# Designing a minibinder for bacterial 3-deoxy-manno-octulosonate cytidylyltransferase

The target is bacterial 3-deoxy-manno-octulosonate cytidylyltransferase.

Target sequence: MKQAIGIIPARFHSTRLEGKPLADINGKPMIQHVYENVIRSSVLDDALVATDDIRIKEAVDNFGGKAVLTSKDHPTGTDRISEVAENLDVQVVVNIQGDEPFINPGMIDEVASPLLEDSKLPMCTLMHEIKDKEDFS

Starting binder: ERRVLRLDGDAPFPKGRLDADDPDAEFLRPDGRYFVRLSDGRLFRLFTQAFRKPSPDDSDDAHRLFRDLLRFFVDAPQ

Here is the predicted structure of the unmutated complex.
Amino acid sequence: MKQAIGIIPARFHSTRLEGKPLADINGKPMIQHVYENVIRSSVLDDALVATDDIRIKEAVDNFGGKAVLTSKDHPTGTDRISEVAENLDVQVVVNIQGDEPFINPGMIDEVASPLLEDSKLPMCTLMHEIKDKEDFS
Amino acid sequence: ERRVLRLDGDAPFPKGRLDADDPDAEFLRPDGRYFVRLSDGRLFRLFTQAFRKPSPDDSDDAHRLFRDLLRFFVDAPQ
């Protein structure tokens, strides 16, 4: 029985850069960097990329990762994650964006562990402070 | 600073139970991005979420909550 799984939604067509999950960073696609960081989590039993685009699925397959092809008819990321989660026997799903290169396994452990320790807690989220430039007088 | 926010499932969201240590924290969604403003004025961007997946035997309310949380935190509403 699996306790937690990471789901990494990724689309080829994004609002800012087409093919962003496949953008090369130091000889690897961005999605590979994310995936490799995620699988180092001590809390996740597995991780998989959820995508509607065969180019992304093939890229993940090529570097040895796990990917599932989801329906192109999903209007939202919720539908894509729900489709994948319905077929999984897990207690916790962690949503990890395919374009968050600063994600690391410690962050995943921090956000998922409270749910494994408290069965009444429905959800946790990570957050980091945004600081604005302050006026000088 | 990086923090973990624990969402209390008993309260209507986005208000109320976003952070047990700051009950006046408020949830913001400008431009479809997810932010929290704490009572002291600090602004945080949300990024990675973990969700409890209900089992098939759980109540309809548990299944609805899971779907509602995914919709709220994963999707950009219209």

All structures and binding effects described here are computed, and none is measured.

## F35Y, R45K, K53A

Problem: What do two conservative strand changes and a shortened loop side chain do?

Solution: Predicted binding is essentially unchanged, so the starting binder remains the parent sequence. Y35 reaches target F136, while A53 loses lysine's hydrogen bond to target L88 but keeps its backbone bond to Q91.

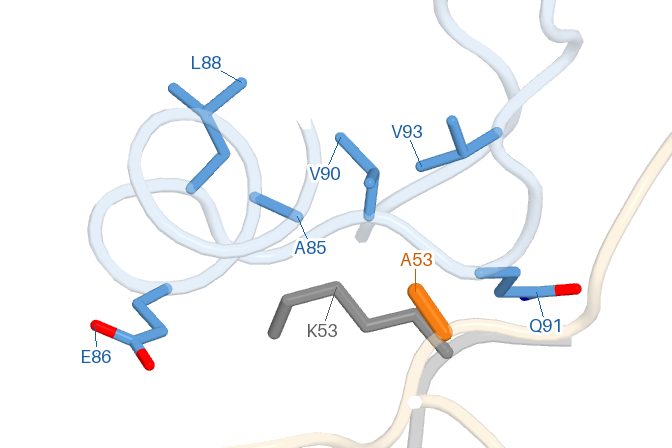
K53A is shown near target L88 and Q91, with the old side chain gray, the new orange and target residues blue. Dashes in these pictures mark polar contacts in a single prediction; the description keeps to bonds found in a majority of the models.

## L46M, R67E, L70I

Problem: What if a helix charge reverses and two leucines are replaced?

Solution: Predicted binding holds steady. E67 loses the salt bridge to target D79, and M46 and I70 each pack less, suggesting these contacts are dispensable.

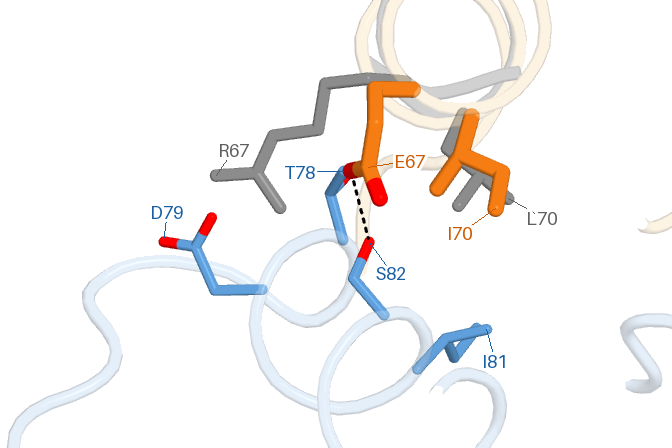
L70I and R67E appear with target T78, D79 and I81.

## E1D, L46R, F73M

Problem: How does a strand arginine fare alongside terminal and helix changes?

Solution: There is little change in predicted binding. R46 still touches target T125 but leaves M127. Flexible, nonpolar M73 preserves the packing against target M123.

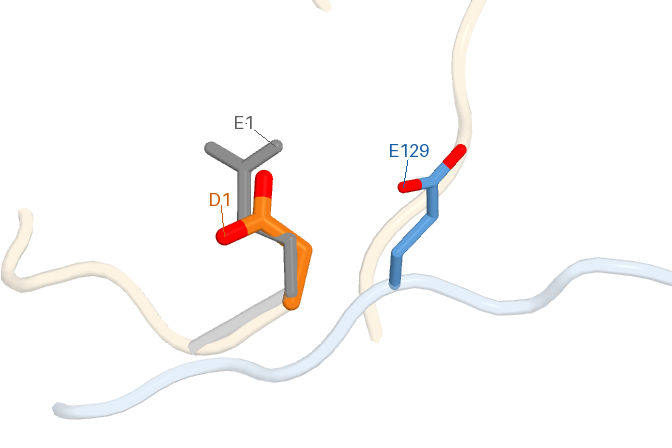
E1D is drawn with target E129.

## L5F, F47L, R67K

Problem: What happens when one strand gains a ring, another loses one, and the helix takes a lysine?

Solution: Predicted binding stays level. L47 gives up target F102, M107 and M127, yet both changed strands keep their backbone pairing with the target, which may matter more.

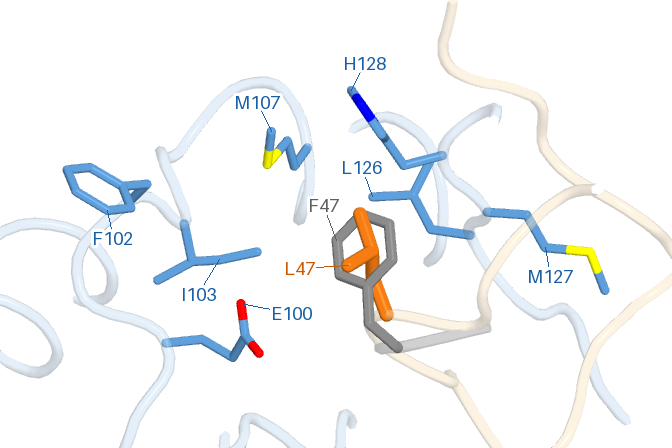
F47L appears among target F102, M107 and L126.

## E1D, R33P, L65I

Problem: Does a strand proline, with two conservative changes, make a difference?

Solution: Predicted binding is about the same. Neither R33 nor P33 steadily engages the target. D1 loses its backbone bond to target E129, and I65 leaves target P122.

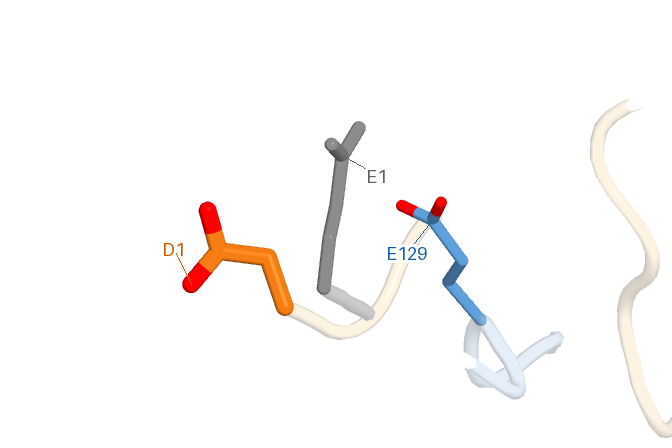
E1D is shown beside target E129.

## K53Q, L65Y, F66E

Problem: What follows from a neutral loop residue and a more polar helix?

Solution: Predicted binding is reduced. Q53 loses target A85, L88 and V93, while the helix sheds packing against target I81 and M123. Since an earlier variant tolerates K53A, the helix changes may contribute.

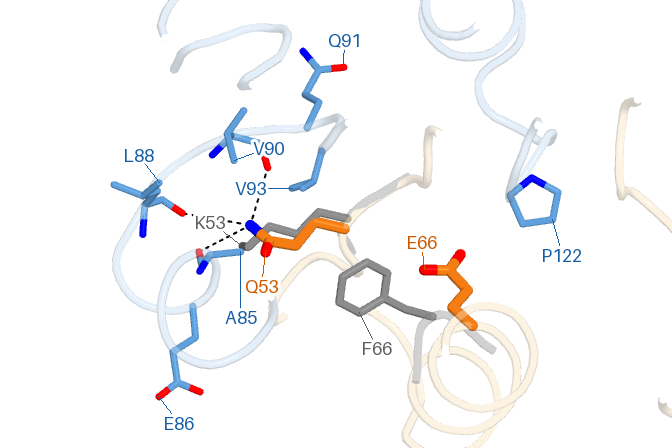
K53Q and F66E appear with target A85, L88 and P122.

## R3H, R33L, R67S

Problem: What does replacing three arginines do?

Solution: It leaves predicted binding roughly unchanged. H3 keeps the first strand's backbone bond and packing with target M127, and the helix's salt bridge to target D79 again seems expendable.

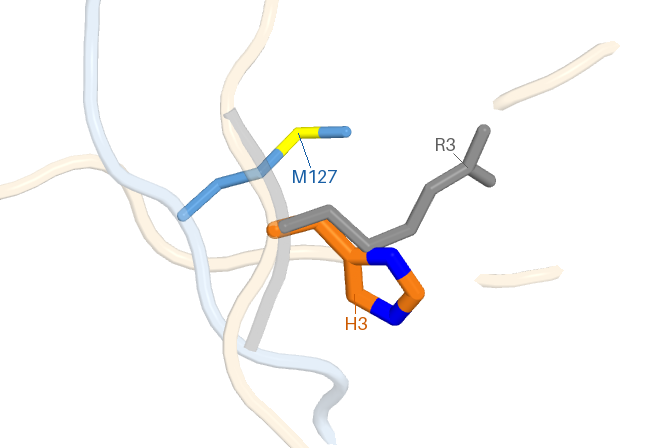
R3H is drawn beside target M127.

## D8Y, F51H, P77Q

Problem: How do two new strand rings and a helix glutamine fare?

Solution: Predicted binding is improved, and this variant becomes the parent sequence. Y8 lies against target L121, a nonpolar partner better suited to a ring than to aspartate, and Q77 newly touches target Q97. H51 keeps phenylalanine's contacts. The added packing may explain the gain, though no change is isolated.

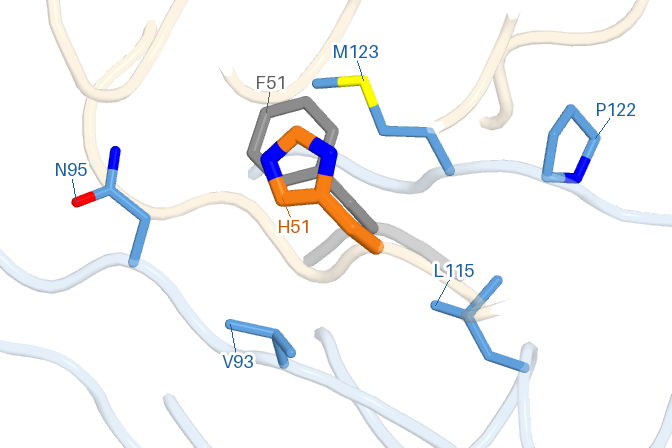
F51H appears with target V93 and M123.

## V4Y, A50M, R67M

Problem: What comes of two larger strand residues and a helix methionine?

Solution: Predicted binding hardly moves. M50 extends from target V111, A112 and L115 to V92 and V94, and Y4 adds target P114 and L126. Losses elsewhere, including binder R2's salt bridge to target E110, may offset this.

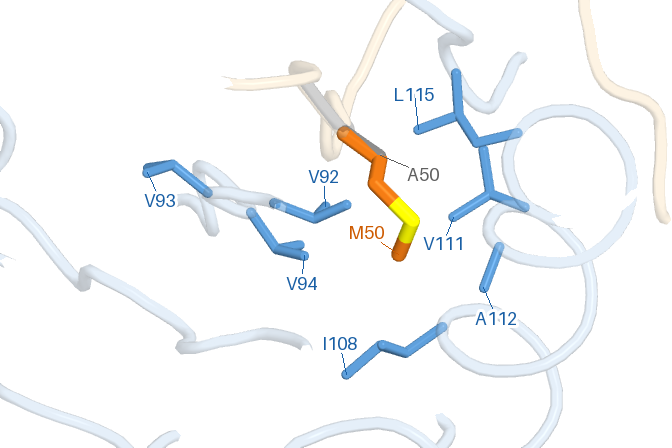
A50M is shown among target V94, V111 and L115.

## A50N, K53R, F66Y

Problem: What if a strand alanine turns polar, alongside conservative loop and helix changes?

Solution: Predicted binding is greatly reduced, and the binder cannot be placed reliably. A50 faces nonpolar target V111, A112 and L115, so burying an amide there is a plausible cause.

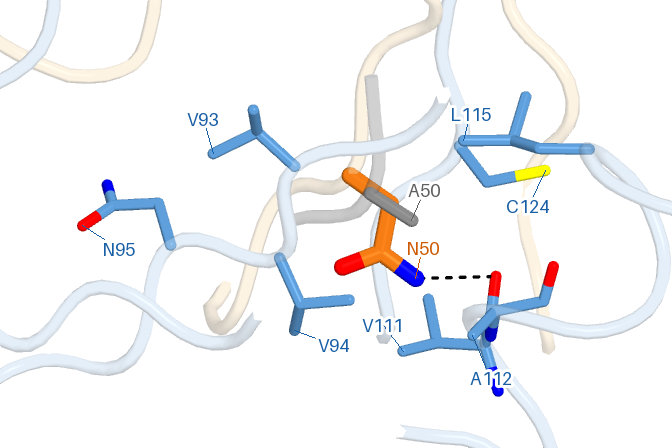
A50N appears with target V111, A112 and L115.

## L43I, T48I, V74F

Problem: What do two strand isoleucines and a helix phenylalanine bring?

Solution: Predicted binding is effectively unchanged. I48 adds target I103, M107 and V111, while F74 reaches target I7, P9, A85 and V93. The contacts do not explain why so much packing yields no gain.

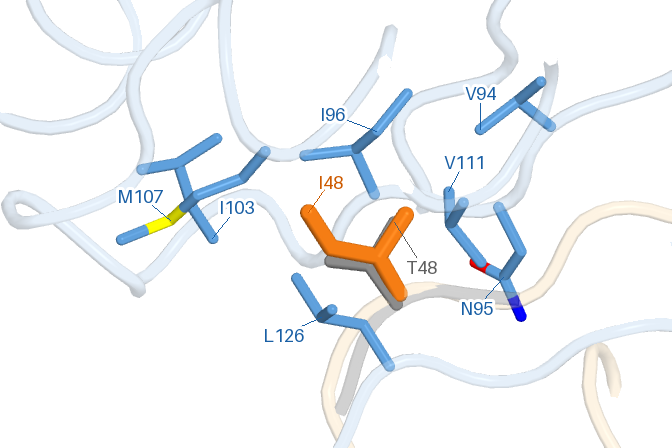
T48I is drawn among target I103, M107 and V111.

## R67K, L69I, F73A

Problem: What happens when all three changes fall in the helix?

Solution: This variant has reduced predicted binding, despite K67's salt bridge to target E86. I69 still touches target M123, but A73 does not. Since the tolerated M73 keeps that contact, covering it may matter.

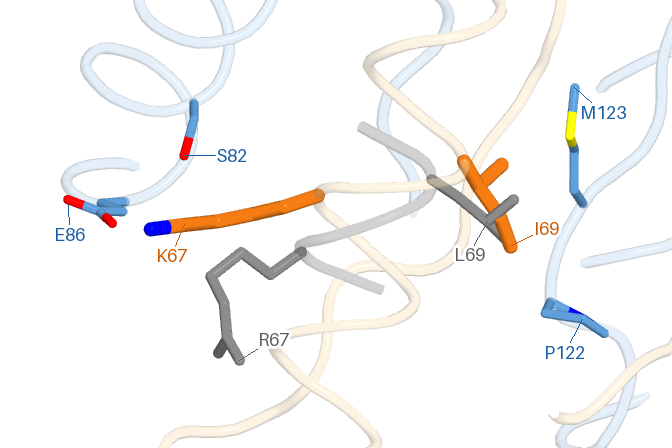
R67K and L69I appear with target E86 and M123.

## A50F, F73L, D75T

Problem: How does a strand phenylalanine combine with two helix changes?

Solution: Predicted binding is sharply reduced, with no dependable bound structure. F50 may crowd alanine's pocket, and T75 may disturb aspartate's hydrogen bonds to target I81 and S82.

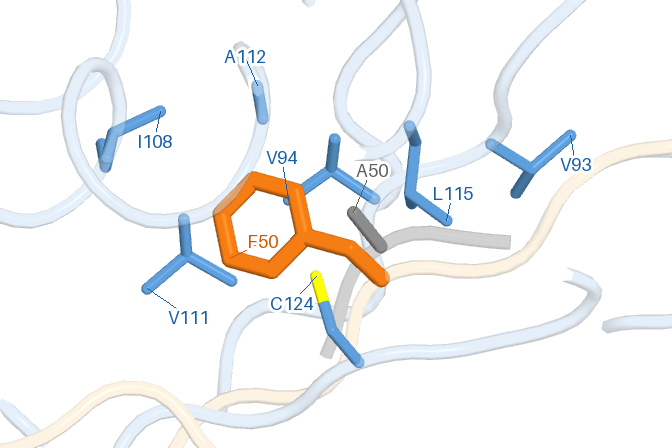
A50F is shown with target V111, A112 and L115.

## P30R, Y34P, H51F

Problem: What if one strand loses a proline, another gains one, and F51 returns?

Solution: Improved predicted binding makes this the parent sequence. R30 settles against target F136, which proline only grazes. P34 has no steady target contact, and F51 keeps histidine's partners. Its less polar ring may suit target M123, but the credit cannot be divided.

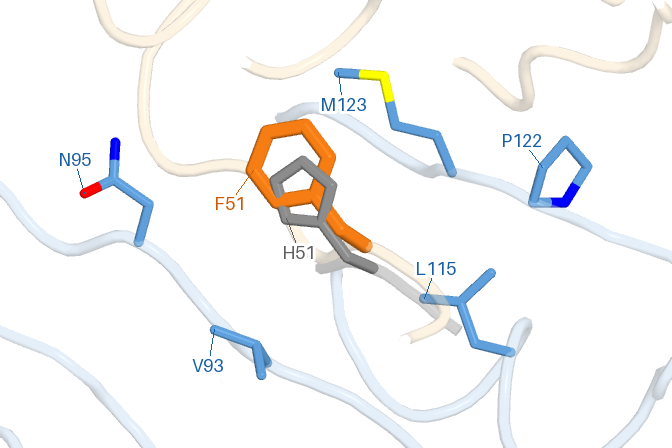
H51F appears beside target V93 and M123.

## R2H, F51W, L70S

Problem: What do a loop histidine, a larger strand ring and a helix serine do?

Solution: Predicted binding is reduced. Although W51 adds target N95, neighboring binder A50 loses target L115, and small, polar S70 leaves target I81. Poorer nonpolar packing may be responsible.

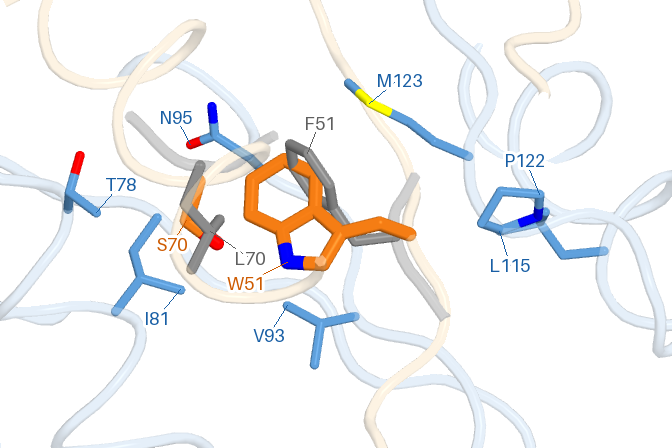
F51W and L70S are drawn with target I81, N95 and L115.

## L5W, A50F, D75L

Problem: How do two strand aromatics and a helix leucine fare?

Solution: The reduction in predicted binding is large. W5 keeps leucine's contacts, and F50 touches more of the pocket, perhaps overfilling it. L75 loses aspartate's hydrogen bonds to target G77 and T78, which a hydrocarbon side chain cannot make.

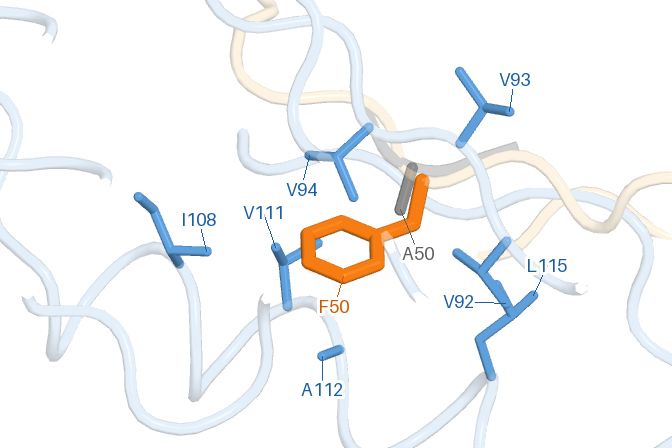
A50F appears among target V92, V94 and I108.

## A50R, L65Y, D75P

Problem: What follows from a strand arginine, with tyrosine and proline in the helix?

Solution: Predicted binding is strongly reduced. R50 puts a charge beside nonpolar target V94 and V111, while P75 loses aspartate's hydrogen bonds; either could be costly. Y65 retains target P122.

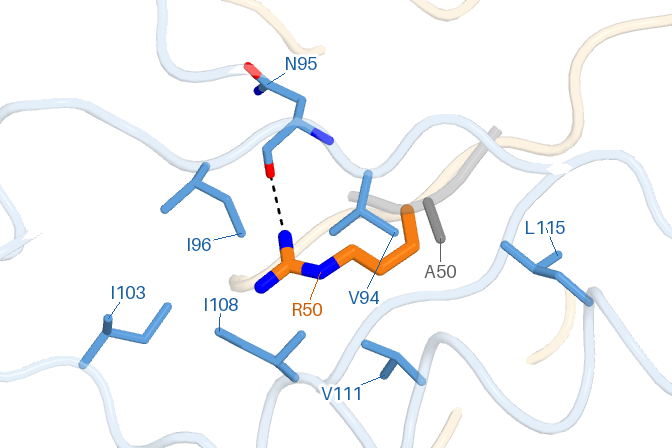
A50R is shown with target V94, N95 and V111.

## R33Q, R42L, L43S

Problem: What does shrinking three strand side chains do?

Solution: Predicted binding remains much the same. L42 only brushes target E129. S43 loses target F136 but keeps its backbone bond to I130, which may suffice.

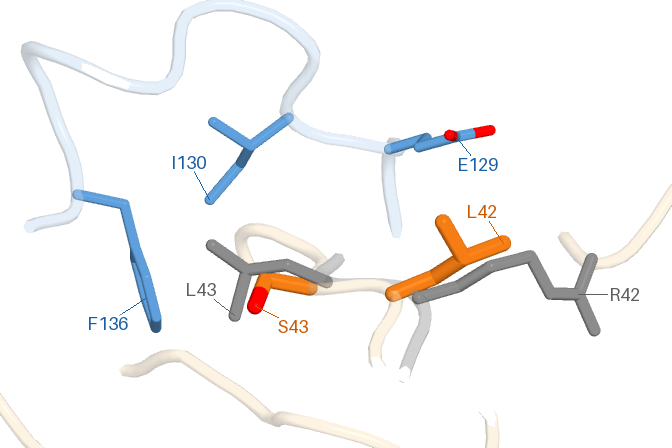
L43S and R42L appear with target E129, I130 and F136.

## P23G, L28F, R45D

Problem: What if one strand reverses a charge while another takes glycine and phenylalanine?

Solution: Predicted binding is improved, and all three changes are kept. D45 loses the salt bridge to target E100 but retains the backbone bond to H128. G23 and F28 make no steady target contact. Binder R2, F47 and F51 gain packing, so the effect may be indirect.

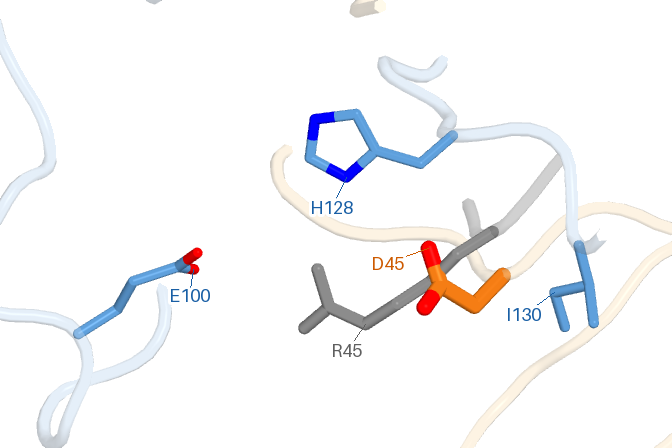
R45D is drawn with target E100, H128 and I130.

## What the predictions favor

The best design carries D8Y, P23G, L28F, P30R, Y34P, R45D and P77Q, and its predicted binding is greatly improved over the start.

Final binder: ERRVLRLYGDAPFPKGRLDADDGDAEFFRRDGRPFVRLSDGRLFDLFTQAFRKPSPDDSDDAHRLFRDLLRFFVDAQQ

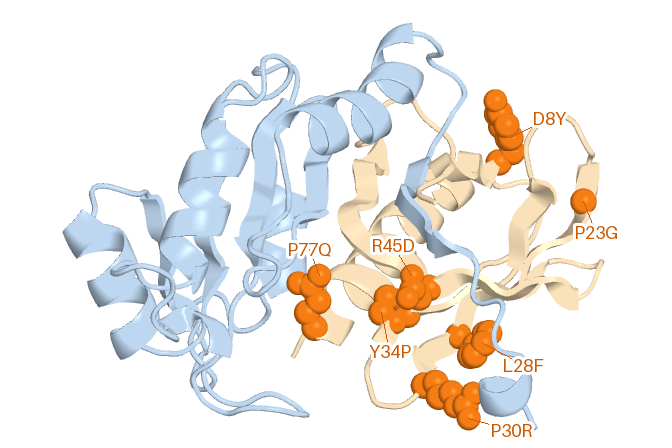
The final complex shows the target in pale blue, the binder in pale orange and changed side chains as orange spheres.

The predictions favor backbone pairing by two binder strands: residues 3–7 with target M123–M127, and residues 43–52 with target P122–I130 and V93–N95. Many side chains there can vary while the pairing survives. Binder R52 adds hydrogen bonds to the target backbone around L115–L121, though no variant tests it.

On the binder, they favor alanine or flexible methionine at 50, a ring no larger than phenylalanine at 51, nonpolar bulk at 70 and 73, hydrogen-bonding aspartate at 75, and possibly tyrosine at 8. Salt bridges from 45 and 67 appear optional. They disfavor polar, charged or aromatic residues at 50, small ones at 70 or 73, and replacing D75, although each preference is inferred from changes made together.